# Mutating a minibinder against thymidylate kinase

A phenylalanine on one helix of thymidylate kinase is the most distinctive residue of this site, with several side chains of an 88-residue minibinder gathered around its ring. All structures and outcomes described here come from prediction, and none has been measured.

Target sequence: MESLGKLIFFCGKMGAGKTTQSKLIAANQRAVRISEDEWLAAHYPNQIQSFEDYIKFSTLIKPFIKSHVQSLLTVGVDVVMDFPANTVRQRSWFSSLCSEVQCAHELYYLDVPDEVCLVQIGKRRVEQPERAHFDTEEVFHHVTQCFEEPTDDEGLNIVRV

Starting binder sequence: MKTKDEILDELAEEIDKAPGDPDKVKKILDDYLEKYKDTDAIKNIEIIKKNLEFVIKNPEEAKDFFADLDSPIAAKLLSQVKMPKIFL

A model of the two together, with the target as the first chain:
Amino acid sequence: MESLGKLIFFCGKMGAGKTTQSKLIAANQRAVRISEDEWLAAHYPNQIQSFEDYIKFSTLIKPFIKSHVQSLLTVGVDVVMDFPANTVRQRSWFSSLCSEVQCAHELYYLDVPDEVCLVQIGKRRVEQPERAHFDTEEVFHHVTQCFEEPTDDEGLNIVRV
Amino acid sequence: MKTKDEILDELAEEIDKAPGDPDKVKKILDDYLEKYKDTDAIKNIEIIKKNLEFVIKNPEEAKDFFADLDSPIAAKLLSQVKMPKIFL
Repeated sequence: MESLGKLIFFCGKMGAGKTTQSKLIAANQRAVRISEDEWLAAHYPNQIQSFEDYIKFSTLIKPFIKSHVQSLLTVGVDVVMDFPANTVRQRSWFSSLCSEVQCAHELYYLDVPDEVCLVQIGKRRVEQPERAHFDTEEVFHHVTQCFEEPTDDEGLNIVRV
Repeated sequence: MKTKDEILDELAEEIDKAPGDPDKVKKILDDYLEKYKDTDAIKNIEIIKKNLEFVIKNPEEAKDFFADLDSPIAAKLLSQVKMPKIFL
């Protein structure tokens, strides 16, 4: 299987810098970058008002994104996916995507210390006042309880950064 | 006399006093839906109730959502309703 693209995706605690890292890696590797938030915002402006709306529209758009990504990988284009991957369940979607076309992958684990994440969240809280209620240390600790650190048992190629 | 923001602040405080008691939270939400049904807050109260029901019914999807709140979509959803701590 010569010249298949590689799939690159990311996990890391709140404030670790996953979006920034996805843009840097895409530029450096000349990869096509795909962001779930950007696609949802473009396709469903002002239509996501509840958690149920988010799940509904994410579910509706994901098959088309998957098909598009698999086509890119098959023609030898690397793909960087700025998508949620902080739980085992979320990461299994990427694993399945890759196994169906038998492409290589890398999961970038942004293993940033909590203290650094909190500094970065604090800066964002100031720069984006609309996030002030939720870019807090209390929320960070609650969100971190939901974070599932990637492990070798998942069969993923983990690049710890 | 109360503004939408005051109603929603009060609702969030009442819900946060009942951590781990979904039946009490549901009663608080139903009481607020009735009390404020003819106000601009009604839509937000309905969304809060819908989000609570989603979290209870869909714990795995809820965990997936709350595992990372860096998303601008997440920020918008959470800011609209002054997310009570019980969702986190």

That ring is the target's Phe51, not to be confused with the binder's Asn51 beside it. Every mutation is in the binder, and each candidate is built on and compared with the reference, the best design up to that point.

## 1. S79M

S79M leaves the score about level, and the reference stands. In binder helix 5, Ser79 only grazes target Glu130 and Phe134. The longer methionine rests against Glu130, but a nonpolar side chain may have little to gain from an acidic partner.

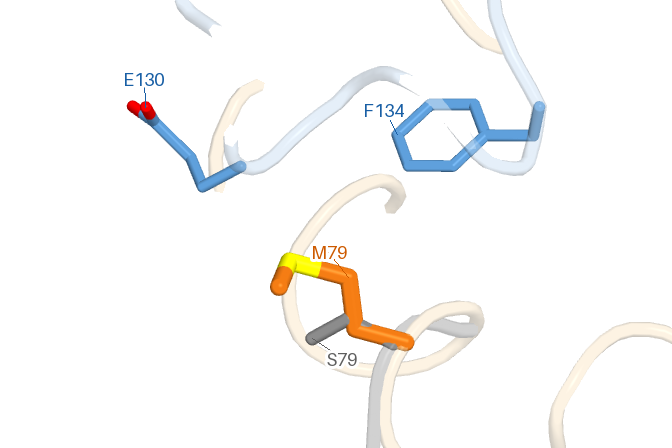
S79M near target Glu130 and Phe134, with the old side chain gray, the new one orange and target residues blue. The close-ups each come from a single predicted structure, whose polar contacts are dashed; the text counts only contacts that most of the models share.

## 2. F66I

The F66I candidate is inferior by the score and is dropped. Phe66, in binder helix 4, lies against target Phe51, whereas isoleucine meets target Val143 and Cys146. These new hydrophobic contacts apparently do not make up for the lost pairing of aromatic rings.

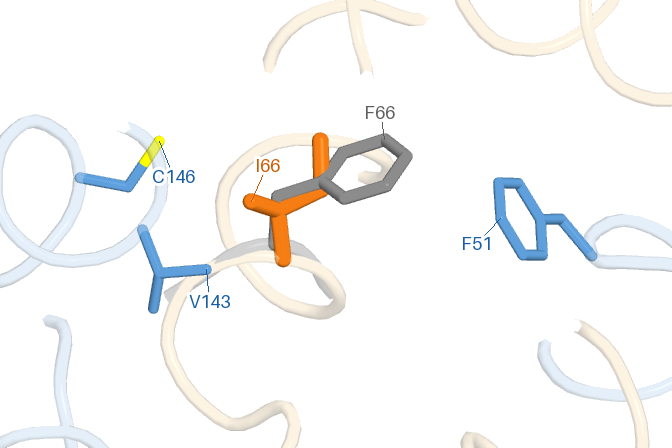
F66I with target Phe51, Val143 and Cys146.

## 3. I47L, L52F and E53D

Together, I47L, L52F and E53D are superior by the score, and all are carried into a new reference. They lie in binder helix 3. Ile47 only brushes target Gln49, while leucine settles against target Ser50. Positions 52 and 53 make no lasting target contact before or after. Elsewhere, binder Asp70 gains a backbone hydrogen bond to target Arg131. A closer fit at position 47 is plausible, but no single mutation can be credited.

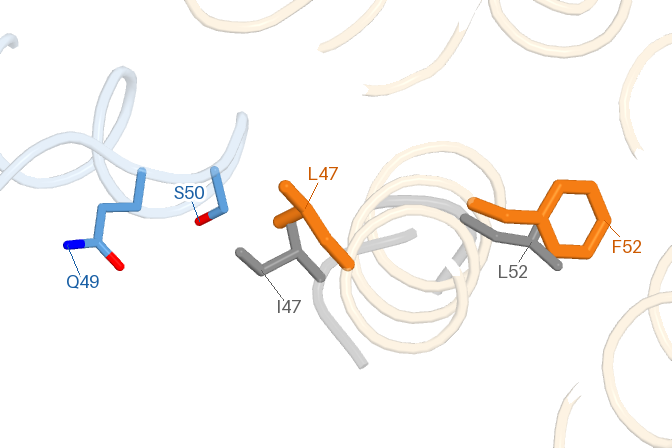
I47L and L52F, with target Gln49 and Ser50.

## 4. A74Q

A74Q also proves superior by the score and joins the reference. In binder helix 5, Ala74 skims target Phe134, and glutamine just as lightly skims target Tyr54. Binder Leu77 now reaches Tyr54, while binder Asp70 loses its backbone bond to target Arg131 and binder Pro72 eases off target Asp37. The helix may sit more favorably, though the glutamine's own contacts do not explain the gain.

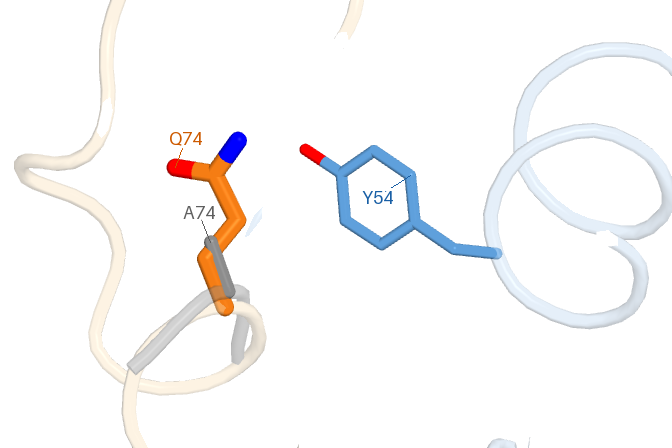
A74Q beside target Tyr54.

## 5. L78F

With L78F, the design is inferior by the score, so leucine stays. Both side chains at this position in binder helix 5 lie against target Phe51 and Phe134. The contacts offer no explanation, although a rigid, bulkier ring may fit this space less comfortably.

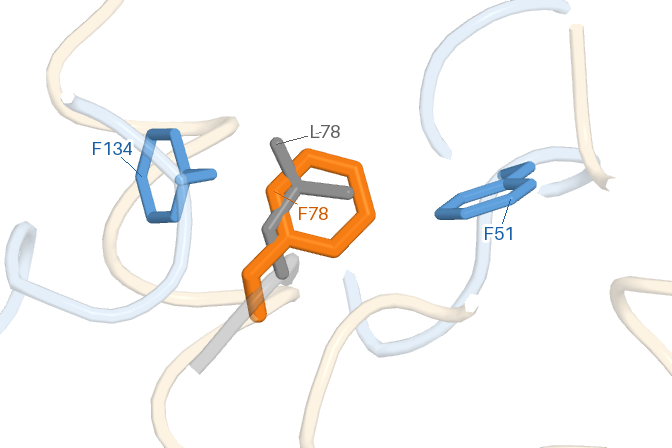
L78F with target Phe51 and Phe134.

## 6. V55G

V55G gives a candidate that is inferior by the score and is set aside. Val55, in binder helix 3, presses on target Phe51, which glycine scarcely reaches. Binder Phe66, Leu77 and Leu78 also lose that ring, although binder Ala62 gains contact with it. Removing the valine seems to loosen the whole hydrophobic cluster, and glycine may also weaken the helix.

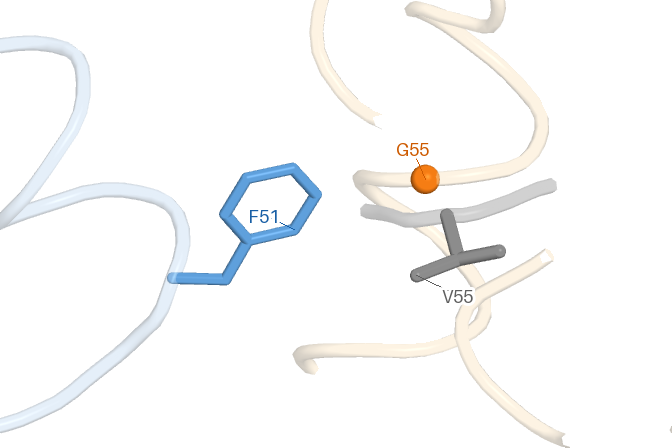
V55G next to target Phe51.

## 7. D68S, K76R and K85L

The combination of D68S, K76R and K85L is roughly even by the score and is not kept. In a binder loop, Asp68 gives up its salt bridge to target Lys18, leaving a serine with only glancing contacts. Lys76 in binder helix 5 hardly meets target Asn46, whereas arginine hydrogen-bonds to the backbone of target Ile48. In the binder's terminal loop, Leu85 trades the lysine's salt bridge to target Glu138 for packing against Glu138, Val139 and His142. Gains and losses may cancel.

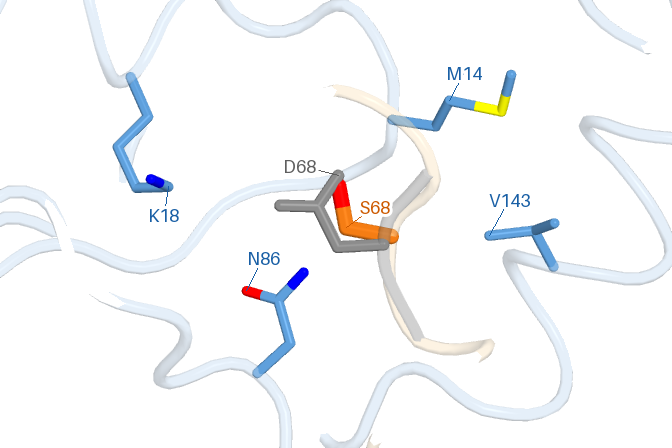
D68S with target Met14, Lys18, Asn86 and Val143.

## 8. P72G, S79M and K85L

Combining P72G, S79M and K85L is inferior by the score, and the reference is unchanged. Glycine, like proline, makes only faint contact with target Asp37. Binder Met79 now lies against target Arg131 and Phe134, and binder Leu85 exchanges target Glu138 for Val139 and His142.

Elsewhere, binder Asp68 shifts from target Lys18 to Pro84 and Asn86, binder Glu61 loses its salt bridge to target Arg89, and binder Leu69 leaves target Met14. These disturbances may matter, but this candidate cannot assign them to one mutation.

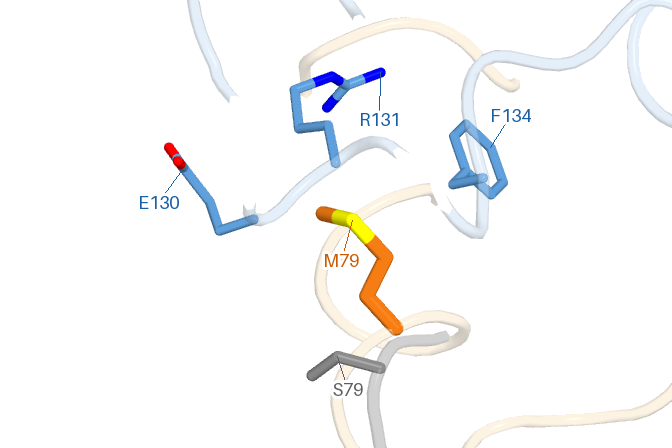
S79M with target Glu130, Arg131 and Phe134.

## 9. K85L

On its own, K85L makes no appreciable difference to the score, and lysine is retained. The salt bridge to target Glu138 again gives way to packing against Glu138, Val139 and His142. This patch has both charged and nonpolar surface, which may be why either side chain serves.

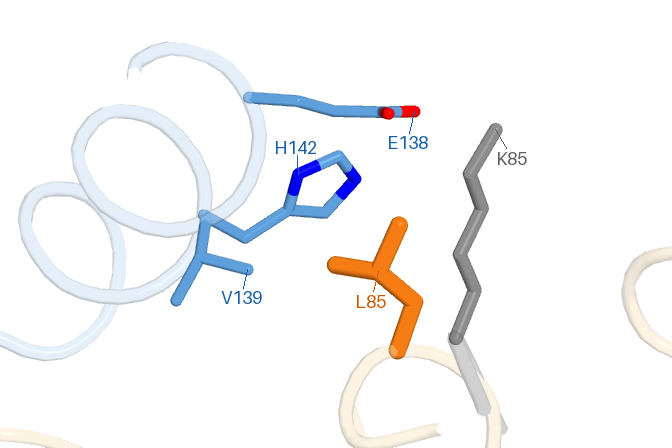
K85L with target Glu138, Val139 and His142.

## 10. P72G

P72G alone is inferior by the score and is discarded. Pro72, at the start of binder helix 5, has little contact with target Asp37. Glycine forms a backbone hydrogen bond to that residue, as does binder Ile73. Binder Ser71 gains a backbone bond to target Arg131, and binder Glu60 a salt bridge to target Arg89.

These added contacts do not account for the decline. Proline's rigidity may hold the junction of loop and helix in shape, which would also fit candidate 8.

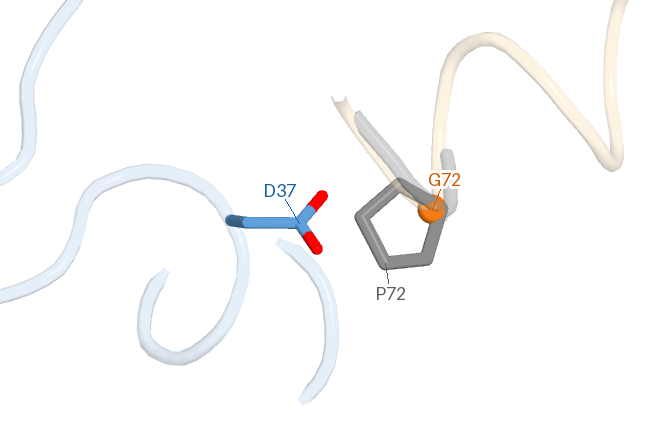
P72G beside target Asp37.

## 11. Q80E

The score is essentially unmoved by Q80E, which is not adopted. Gln80, in binder helix 5, is barely within reach of target Gln49, and glutamate has no stable partner. The position is probably too peripheral for the added charge to matter.

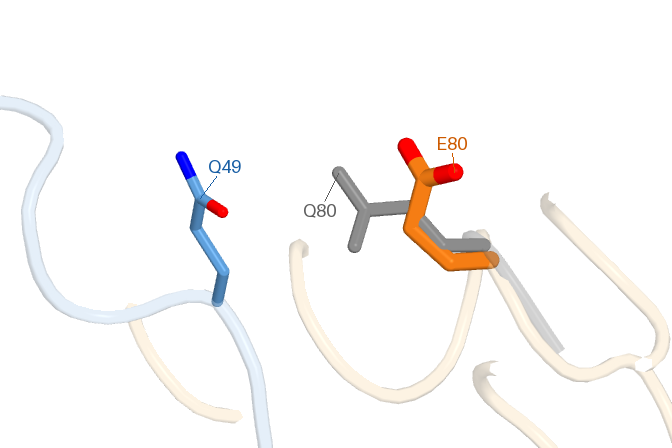
Q80E near target Gln49.

## 12. N51S, F54Y and K85E

A candidate bearing N51S, F54Y and K85E is far inferior by the score and is rejected. Asn51, in binder helix 3, lies against target Phe51 and hydrogen-bonds to its backbone, while the shorter serine loses the bond and most of the contact. Binder Tyr54 keeps the phenylalanine's contacts with target Phe51, Glu52 and Ile55. Binder Glu85 touches target His142 but puts a negative charge beside target Glu138, in place of a salt bridge. The lost bond and the repulsion are both plausible causes.

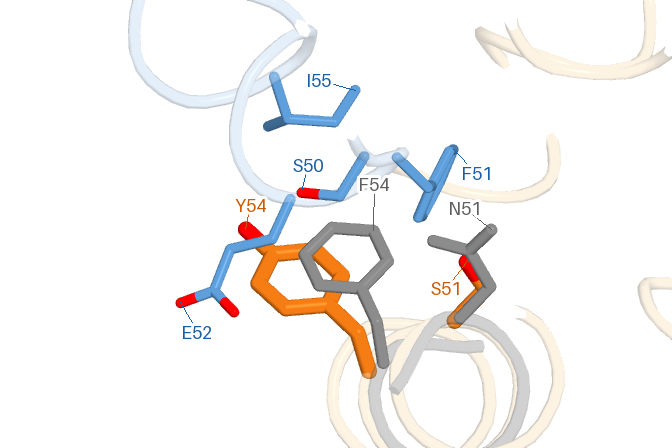
F54Y and N51S with target Ser50, Phe51, Glu52 and Ile55.

## 13. F66H, L77E and Q80H

F66H, L77E and Q80H together are far inferior by the score, and none is kept. Binder His66 still meets target Phe51, though with a more polar ring. Leu77, in binder helix 5, spans target Ile48, Gln49, Ser50, Phe51 and Tyr54, of which glutamate retains only Ile48. Binder position 80 moves its light touch from target Gln49 to His133. Binder Leu69 also leaves target Met14, and binder Ile73 leaves target Tyr54. A charge in this largely nonpolar cluster is a likely cost, but its effect is not isolated.

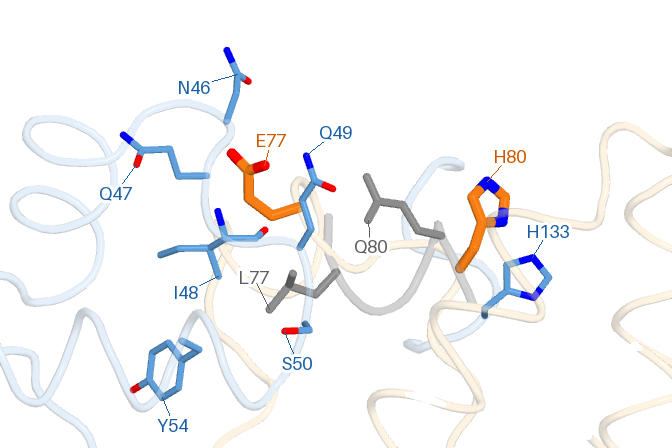
L77E and Q80H with target Asn46, Gln47, Ile48, Gln49, Ser50, Tyr54 and His133.

## 14. N51W, K63A and S71N

By the score, N51W with K63A and S71N is far inferior, so the reference holds. Binder Trp51 contacts target Phe51 without the backbone hydrogen bond. In binder helix 4, alanine loses the packing of Lys63 on target Cys146 and its salt bridge to target Glu148. In the following loop, asparagine touches target Asp37 but lacks the hydrogen bond made by Ser71. Binder Leu47 and Lys50 also leave target Ser50, and binder Val55 leaves target Phe51. Each mutation removes a polar interaction, so the cost may be shared.

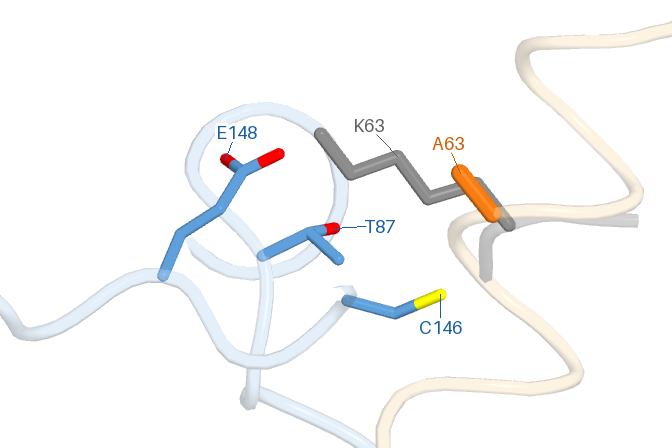
K63A with target Thr87, Cys146 and Glu148.

## 15. L47W, N51R and L69F

L47W, N51R and L69F yield a design far inferior by the score, which is not taken forward. Binder Trp47 loses the leucine's contact with target Ser50 and only brushes Gln49. Binder Arg51 touches target Phe51 but makes no bond to its backbone. In the binder loop, Phe69 keeps the leucine's contacts with target Met14, Arg131 and Val143, and adds Val139. Binder Lys50 leaves target Ser50, while binder Val55 and Phe87 leave target Phe51. Bulkier residues may push helix 3 out of place, though the mutations cannot be judged separately.

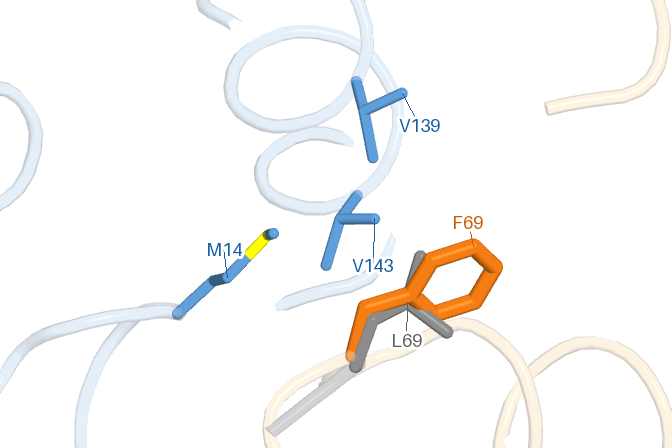
L69F with target Met14, Val139 and Val143.

## The final design

The best design is candidate 4, which carries I47L, L52F, E53D and A74Q. It is far superior to the start by the score, and its interface is predicted with confidence.

Final binder sequence: MKTKDEILDELAEEIDKAPGDPDKVKKILDDYLEKYKDTDAIKNIELIKKNFDFVIKNPEEAKDFFADLDSPIQAKLLSQVKMPKIFL

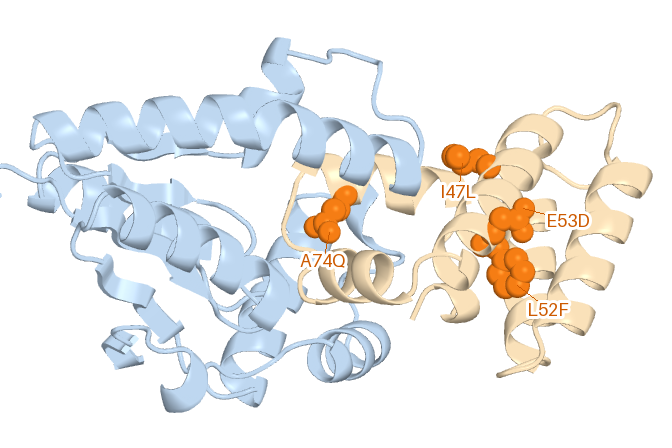
The final complex, with the target pale blue, the binder pale orange and side chains that differ from the start as orange spheres.

## What the target wants

The predictions favor a close-fitting hydrophobic cluster around target Phe51, built from binder Phe54, Val55, Phe65, Phe66, Leu77 and Leu78. Single mutations support valine over glycine at 55, phenylalanine over isoleucine at 66 and leucine over phenylalanine at 78. They also favor proline over glycine at 72 and glutamine over alanine at 74, although neither makes much direct contact.

At binder position 51, the predictions appear to favor asparagine, which bonds to the backbone of target Phe51. Every replacement loses that bond and fares far worse, though always alongside other mutations.

Charged and polar pairs complete the modelled interface. Binder Glu61 and Asp64 meet target Arg89, binder Asp68 and Asp70 meet target Lys18, binder Lys63 meets target Glu148, and binder Ser71 meets target Asp37. Binder positions 79, 80 and 85 tolerate methionine, glutamate and leucine, respectively.

The predictions argue against hollowing out the Phe51 cluster or making the start of helix 5 more flexible. On the weaker evidence of combined mutations, they also discourage a charge at binder position 77, very bulky residues at 47 and 51, and an acid facing target Glu138.